# Substitutions in a nanobody against an Endozoicomonas signal peptide protein

Our target was a signal peptide protein from Endozoicomonas, or possibly one domain of it: MLRKVLLTASILIMPAISFANGYVGQWHTVNEDTKKAESLVTIWEEGDELKGKIERILDPEARDMVCEKCEGDKKNKKLEGLTFIWGMEKEGSQYDDGKILDPTSGKIYSASMKLIEKGEKLEVRGYLGFAMLGRTQVWVKAE

Our starting binder was this nanobody: DVQLQASGGGSVQAGGSLRLSCVASQNGVKMNTVGWYRQVPGSQRERVALIYNGVPQYAGSVEGRFTISRDNAKNSIYLQMNNLKPEDSAVYYCRAFIDKEYWGQGTQVTVSS

Computed backbone of the complex, before any changes:
């Protein structure tokens, strides 16, 4: 005289998602004013650091532009193919203490990155010195 | 859907100035890249000036004489042309890149000796 209700609720363990490095891969940069994609960036690991390059400029008329205002070995290099992010060091769940080159002005900023919106977006911040005067961009995962 | 209307062309003597305007047909259209191009009949269209990521760049033949600018509030792109030369005579086209490229219909500039 025992009524047992058999609940067949299996806890489905979600499939393991590989989290090798959610920063690595391709991202669309977004124009602040238009909210439209402007370029494709590839981020990769080199040792313990991240680097990034402009993989593709989406406007074909801008693809032959060069970094006229850059200094050193980047002066007059084409924007498309330019490594413009380097030295990104892991700091907890984000990357910091890196450098980002603004290819249109030739200026180099300190840089940090963090994944937001469950890794679907990448927050990229450039800043100068002790002052937290900086510019933040949000890039979207390219597929 | 976006239409660009170029204007401000005309005839001017060498050494003179003109200001070209290009207005987008719809308010609130934000443009990633804006530029001015020119074409002489029988030749390829030539890039004259471009604003990409807020920074202008110029063809060498016009640098120091021409200034590209934009006014986002008026959905307008401008080309100020100073110290005009006969070789600047052409049809001038404005261009914008938003999700794809869009072209104006052109405005004629004629510079006489």

Let's begin with the site, numbering each chain sequentially rather than by an antibody scheme. It consisted mostly of loops and was rich in acids, including target D33, E38, D59, E61 and D64. Among them lay the basic K36 and the nonpolar I57, A62, M65 and L79.

The nanobody's CDR1 met the target loop around D33, CDR2 covered the nonpolar residues, and CDR3 lay against L58, D59 and E61. From the framework, binder Y37 reached target E61, and binder R47 paired with target D64.

Nothing here was measured in a lab: the structures were predicted, and every effect was judged from the computed interface.

## K30→R

Our first variant, K30→R in CDR1, was predicted to be neutral. The lysine had rested against target D33 and T34. Arginine formed backbone hydrogen bonds to target N31 and D33 and a salt bridge with E38, while binder N32 lost its bond to the backbone of target A37. Keeping a positive charge among these acids may have amounted to an even trade. The starting design remained the running best.

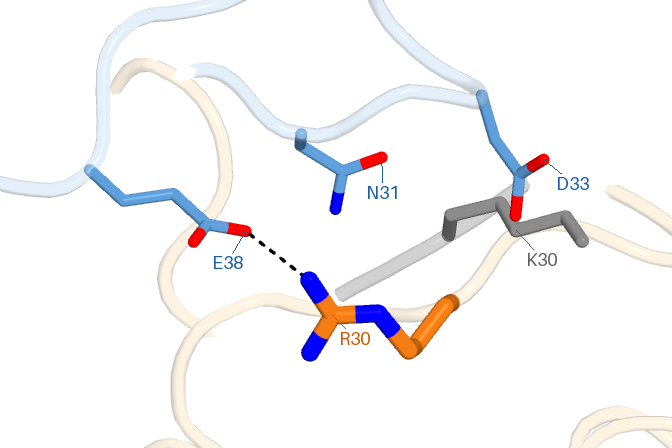
K30→R beside target N31, D33 and E38, with the old binder overlaid on the new pose, the old side chain gray, the new one orange and target residues blue. Each close-up shows one of several predicted models, with close polar atoms joined by dashes; some don't hold up in repeat predictions, and the text doesn't count them.

## I98→D

Over in CDR3, I98→D was predicted to be strongly beneficial. Isoleucine had only grazed target K36, whereas aspartate settled against it, as did the neighboring binder D99. Binder F97 also gained contact with target P60. A plausible reading is that a negative side chain suited this lysine better than a hydrocarbon did and helped seat the loop. This variant became the running best.

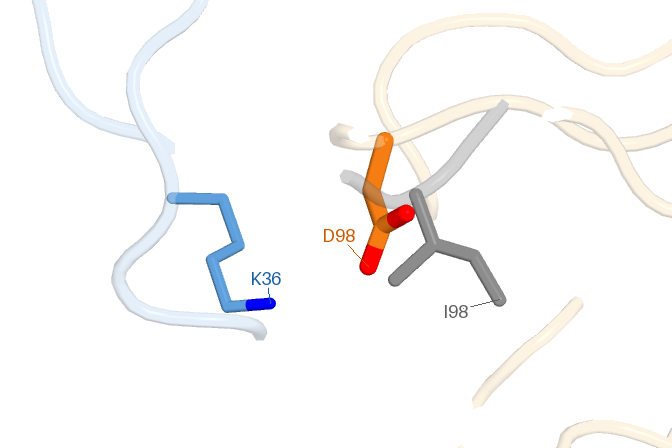
I98→D with target K36.

## N32→D/F97→L

The pair N32→D/F97→L was expected to hurt badly. In CDR1, N32 had hydrogen-bonded to target N31 and the A37 backbone while lying against E38. In CDR3, F97 had covered target L58, D59 and P60. Afterward, the binder could not be placed reliably, so we have no new contacts to read. A negative charge beside target E38, the loss of the aromatic ring, or both could have been responsible. Neither substitution was kept.

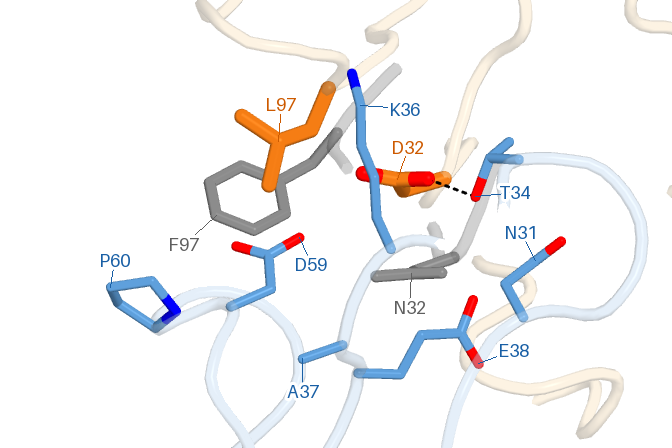
N32→D/F97→L with target N31, T34, K36, A37, E38, D59 and P60.

## K30→I

Back in CDR1, K30→I was predicted to be deleterious. In the running best, the lysine formed a salt bridge with target D33 and a backbone hydrogen bond to N31. Isoleucine made neither and simply leaned on target T34, while binder N32 switched its hydrogen bond from target N31 to T34. A branched hydrocarbon was probably a poor partner for this polar loop, and lysine stayed.

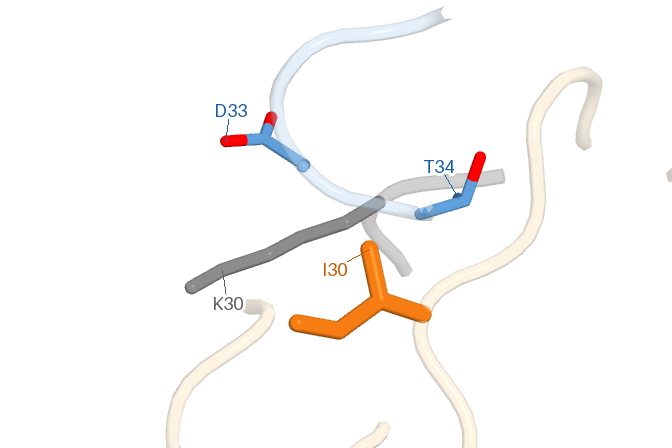
K30→I with target D33 and T34.

## F97→L/D99→I

Within CDR3, F97→L/D99→I was predicted to be strongly deleterious. It removed both the ring that lay across target L58, D59 and P60 and the carboxylate that paired with target K36. No dependable arrangement of the complex emerged, and the variant was dropped. Notice that both variants containing F97→L fared this way. That casts suspicion on the leucine, but it was never tested alone.

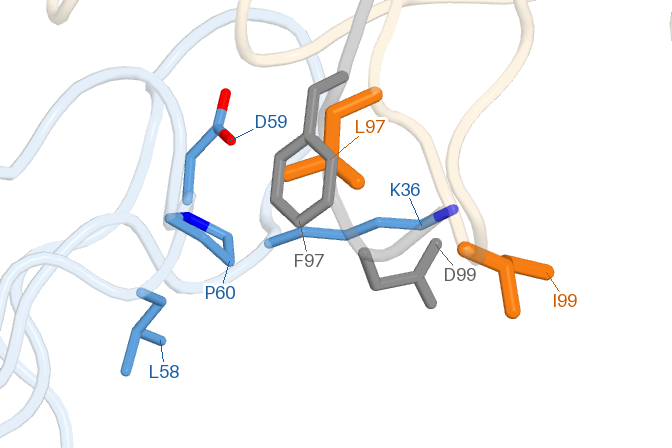
F97→L/D99→I with target K36, L58, D59 and P60.

## R95→P

At the base of CDR3, R95→P was expected to hurt a great deal. Arginine had formed a salt bridge with target D59 and lain against E61, while proline held no consistent contact with the target. The CDR1 contacts shifted too. Losing the charge pair is a likely explanation, although proline also restricts the backbone and may have distorted the loop. The running best kept its arginine.

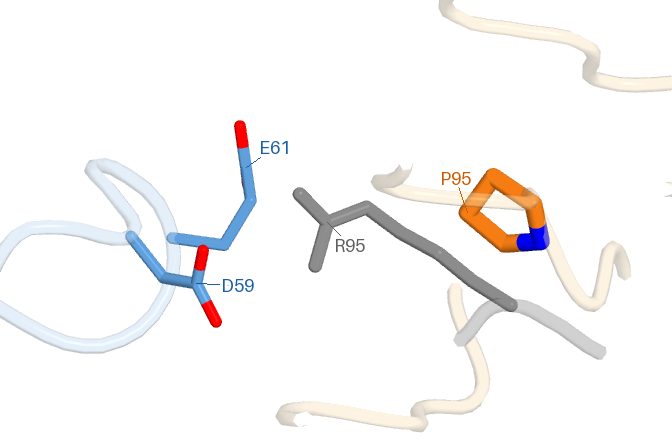
R95→P with target D59 and E61.

## P56→V

In CDR2, P56→V was predicted to be beneficial. The residue's own contacts don't tell us why: proline had scarcely reached target M65, and valine only skimmed M65 and E68. But look at its neighbors. Binder V55 gained contact with target L79, and binder Q57 gained a hydrogen bond to the backbone of target V66. Perhaps removing proline's constraint let this segment fit more closely. V56 joined D98 in the running best.

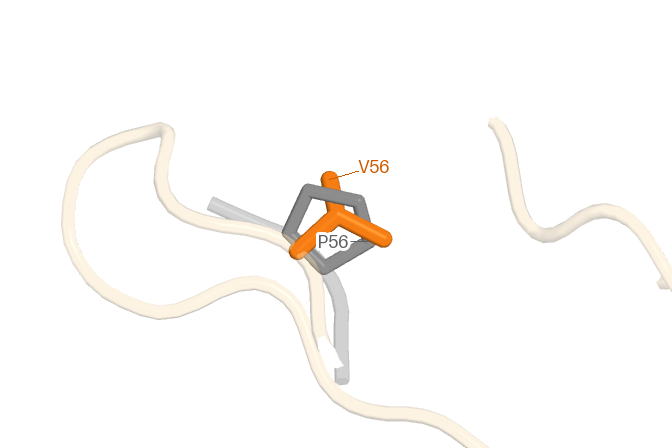
P56→V, with no target residue near enough to be drawn.

## R95→W

For R95→W in CDR3, the predicted effect was strongly deleterious. Where arginine had paired with target D59 and touched E61, tryptophan offered a bulky, uncharged ring, and the binder's placement became uncertain. Taken with the proline result, this suggests that the position needed a flexible, positive side chain beside those acids. The substitution was not carried forward.

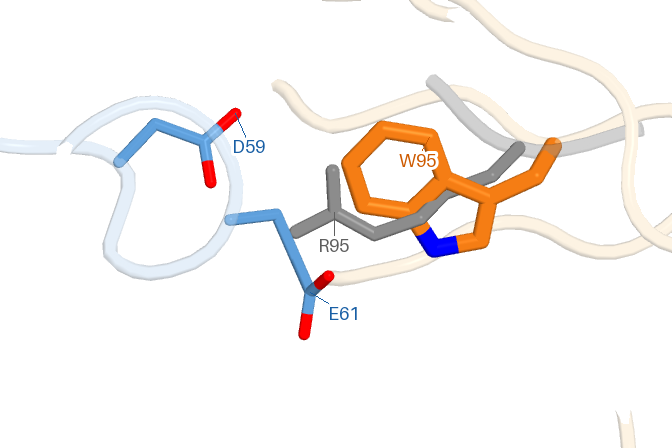
R95→W with target D59 and E61.

## M31→Q/G54→T

Next came M31→Q/G54→T, spanning CDR1 and CDR2, which was expected to hurt. Position 31 stayed at the fringe of target N31 and T34 with either residue. Threonine 54 pressed against target T104 and hydrogen-bonded to it, where glycine had hardly made contact. However, binder N53 lost its backbone bond to that same T104, and binder K30 lost its salt bridge with target D33. The new bond may have come at the expense of existing ones, though we cannot separate the substitutions. Both were dropped.

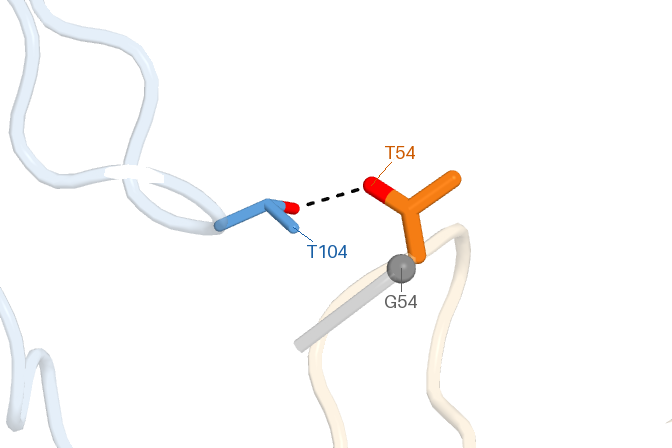
G54→T with target T104.

## F97→Y

The CDR3 substitution F97→Y was predicted to be neutral. Tyrosine preserved the ring's contacts with target L58, D59 and P60 and added a hydrogen bond to the L58 backbone. Why no gain? A hydroxyl gives up bonds to water when it enters an interface, so the exchange may have broken even. Phenylalanine remained in the running best.

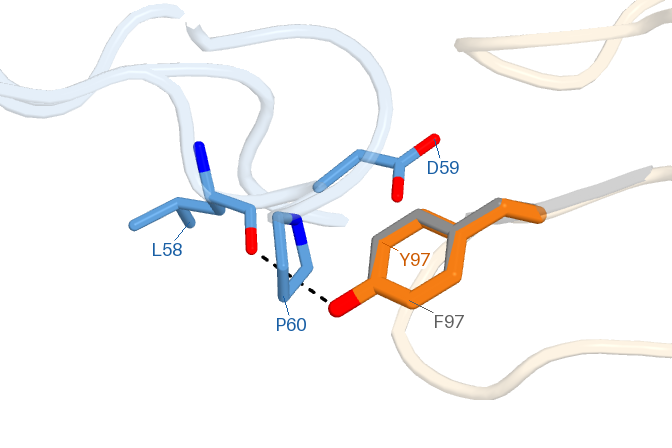
F97→Y with target L58, D59 and P60.

## Y52→V

In CDR2, Y52→V was expected to hurt severely. Tyrosine had spanned target I57, A62, M65 and L79 and hydrogen-bonded to the E38 backbone. Valine reached only A62 and M65, and binder K30 lost its polar links to the target as well. Although hydrophobic, valine was probably too short to cover this nonpolar patch. It was not kept.

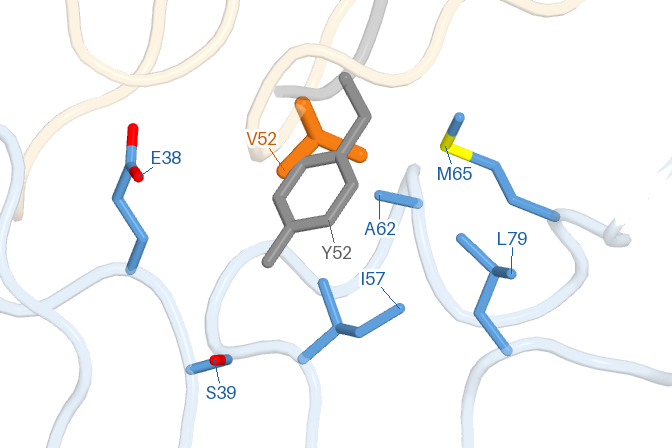
Y52→V with target E38, S39, I57, A62, M65 and L79.

## K30→H/L50→M

Together, K30→H/L50→M were predicted to be neutral. In CDR1, histidine retained the backbone bond to target N31 and replaced the D33 salt bridge with a hydrogen bond. In CDR2, methionine kept leucine's contacts with target E61 and M65 and added A62. Each seemed to do much the same job as its predecessor, although opposing effects could have canceled. The running best was unchanged.

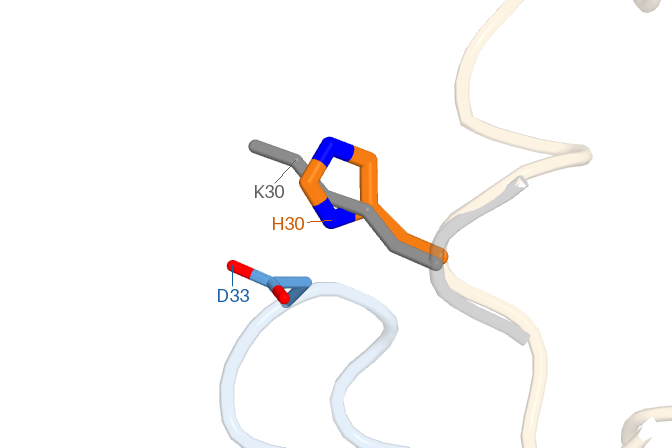
K30→H with target D33.

## L50→K

At the same CDR2 position, L50→K was predicted to be deleterious. Lysine gained a salt bridge with target D64 and still touched M65, but it gave up leucine's contact with E61. Binder N53 also lost its hydrogen bond to target E38. The cost of partly burying a charge beside target M65 may have outweighed the new pairing, even on so acidic a surface. Leucine stayed.

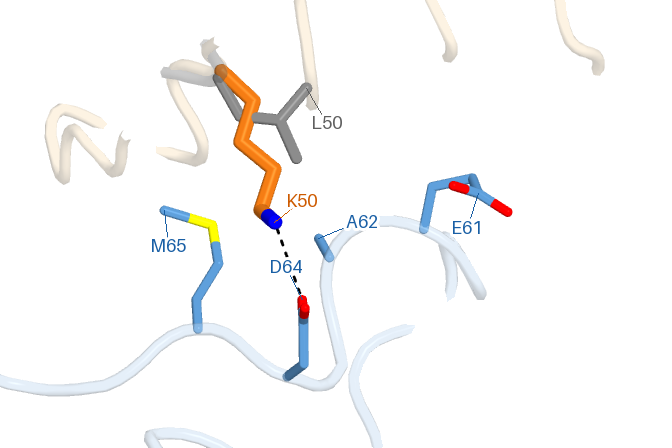
L50→K with target E61, A62, D64 and M65.

## K30→Y/D98→H

The variant K30→Y/D98→H, in CDR1 and CDR3, was expected to hurt. Tyrosine still lay against target D33, but without lysine's salt bridge or its backbone bond to N31. Histidine still touched target K36, but binder D99 lost its salt bridge to that lysine. Charge matching apparently suffered in both loops, and we cannot say which mattered more. Neither substitution was retained.

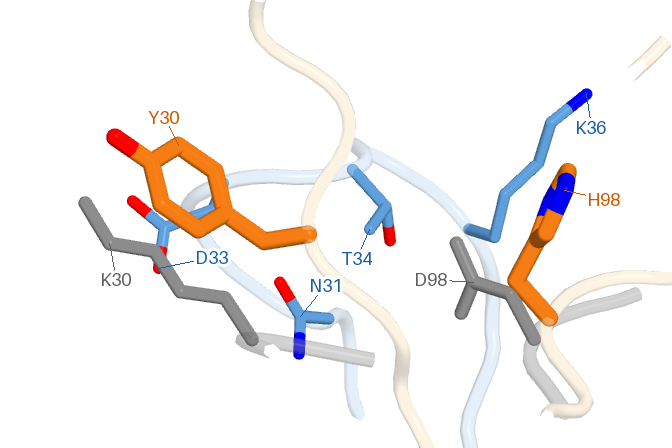
K30→Y/D98→H with target N31, D33, T34 and K36.

## Y52→W/N53→S

In CDR2, Y52→W/N53→S was expected to help. Tryptophan gave up tyrosine's hydrogen bond to the target E38 backbone, but it kept I57, A62, M65 and L79 covered and extended onto E38 and S39. Serine preserved asparagine's hydrogen bond to target E38 while losing the backbone bond to T104. CDR1 adjusted too: binder N32 engaged target T34, and binder K30 lost its salt bridge with target D33. Broader aromatic coverage is an appealing explanation, though the smaller serine could also have contributed. Both entered the running best.

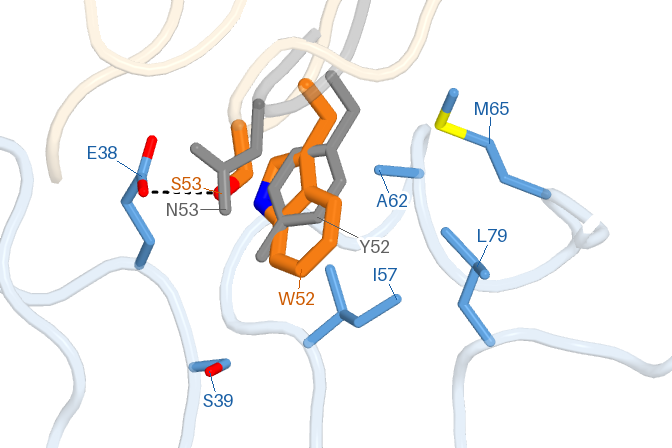
Y52→W/N53→S with target E38, S39, I57, A62, M65 and L79.

## The final design: Y52→W/N53→S/P56→V/I98→D

That brings us to the best design overall: DVQLQASGGGSVQAGGSLRLSCVASQNGVKMNTVGWYRQVPGSQRERVALIWSGVVQYAGSVEGRFTISRDNAKNSIYLQMNNLKPEDSAVYYCRAFDDKEYWGQGTQVTVSS

It carried Y52→W/N53→S/P56→V/I98→D. Together, these substitutions were predicted to be strongly beneficial relative to the start, and the interface was modeled with confidence.

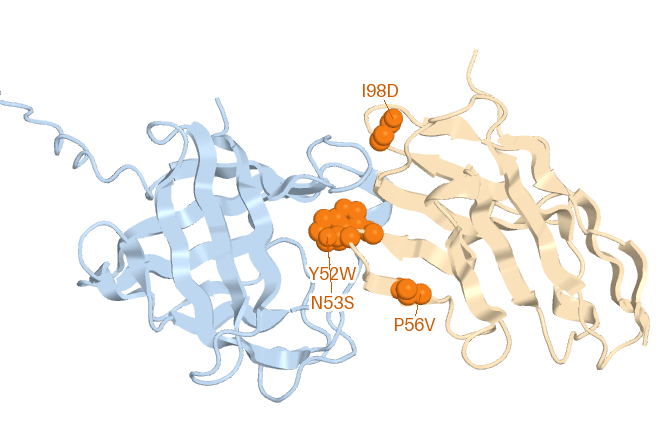
The whole final complex, with the target pale blue, the binder pale orange and the side chains that differ from the start as orange spheres.

So what does this target want from a binder? In CDR3, the predictions favored arginine at 95 against target D59, an aromatic ring at 97 across target L58 to P60, and aspartates at 98 and 99 beside target K36. The evidence was most direct for 95 and 98, where single substitutions had large effects.

In CDR2, they favored a large aromatic at 52 over the target's nonpolar patch, best as tryptophan accompanied by serine at 53. They also favored a nonpolar residue at 50 and valine over proline at 56. In CDR1, lysine, arginine and probably histidine suited position 30 near target D33. Binder N32, T33, Y37 and R47 supplied polar contacts in both the starting and final designs, although none was tested alone.

The predictions argued against proline or tryptophan at binder position 95, valine at 52, lysine at 50 and isoleucine at 30, and they gave reason for caution with leucine at 97. An added hydrogen bond or salt bridge was no guarantee of a predicted gain, so when you see one appear, check what the neighboring residues gave up.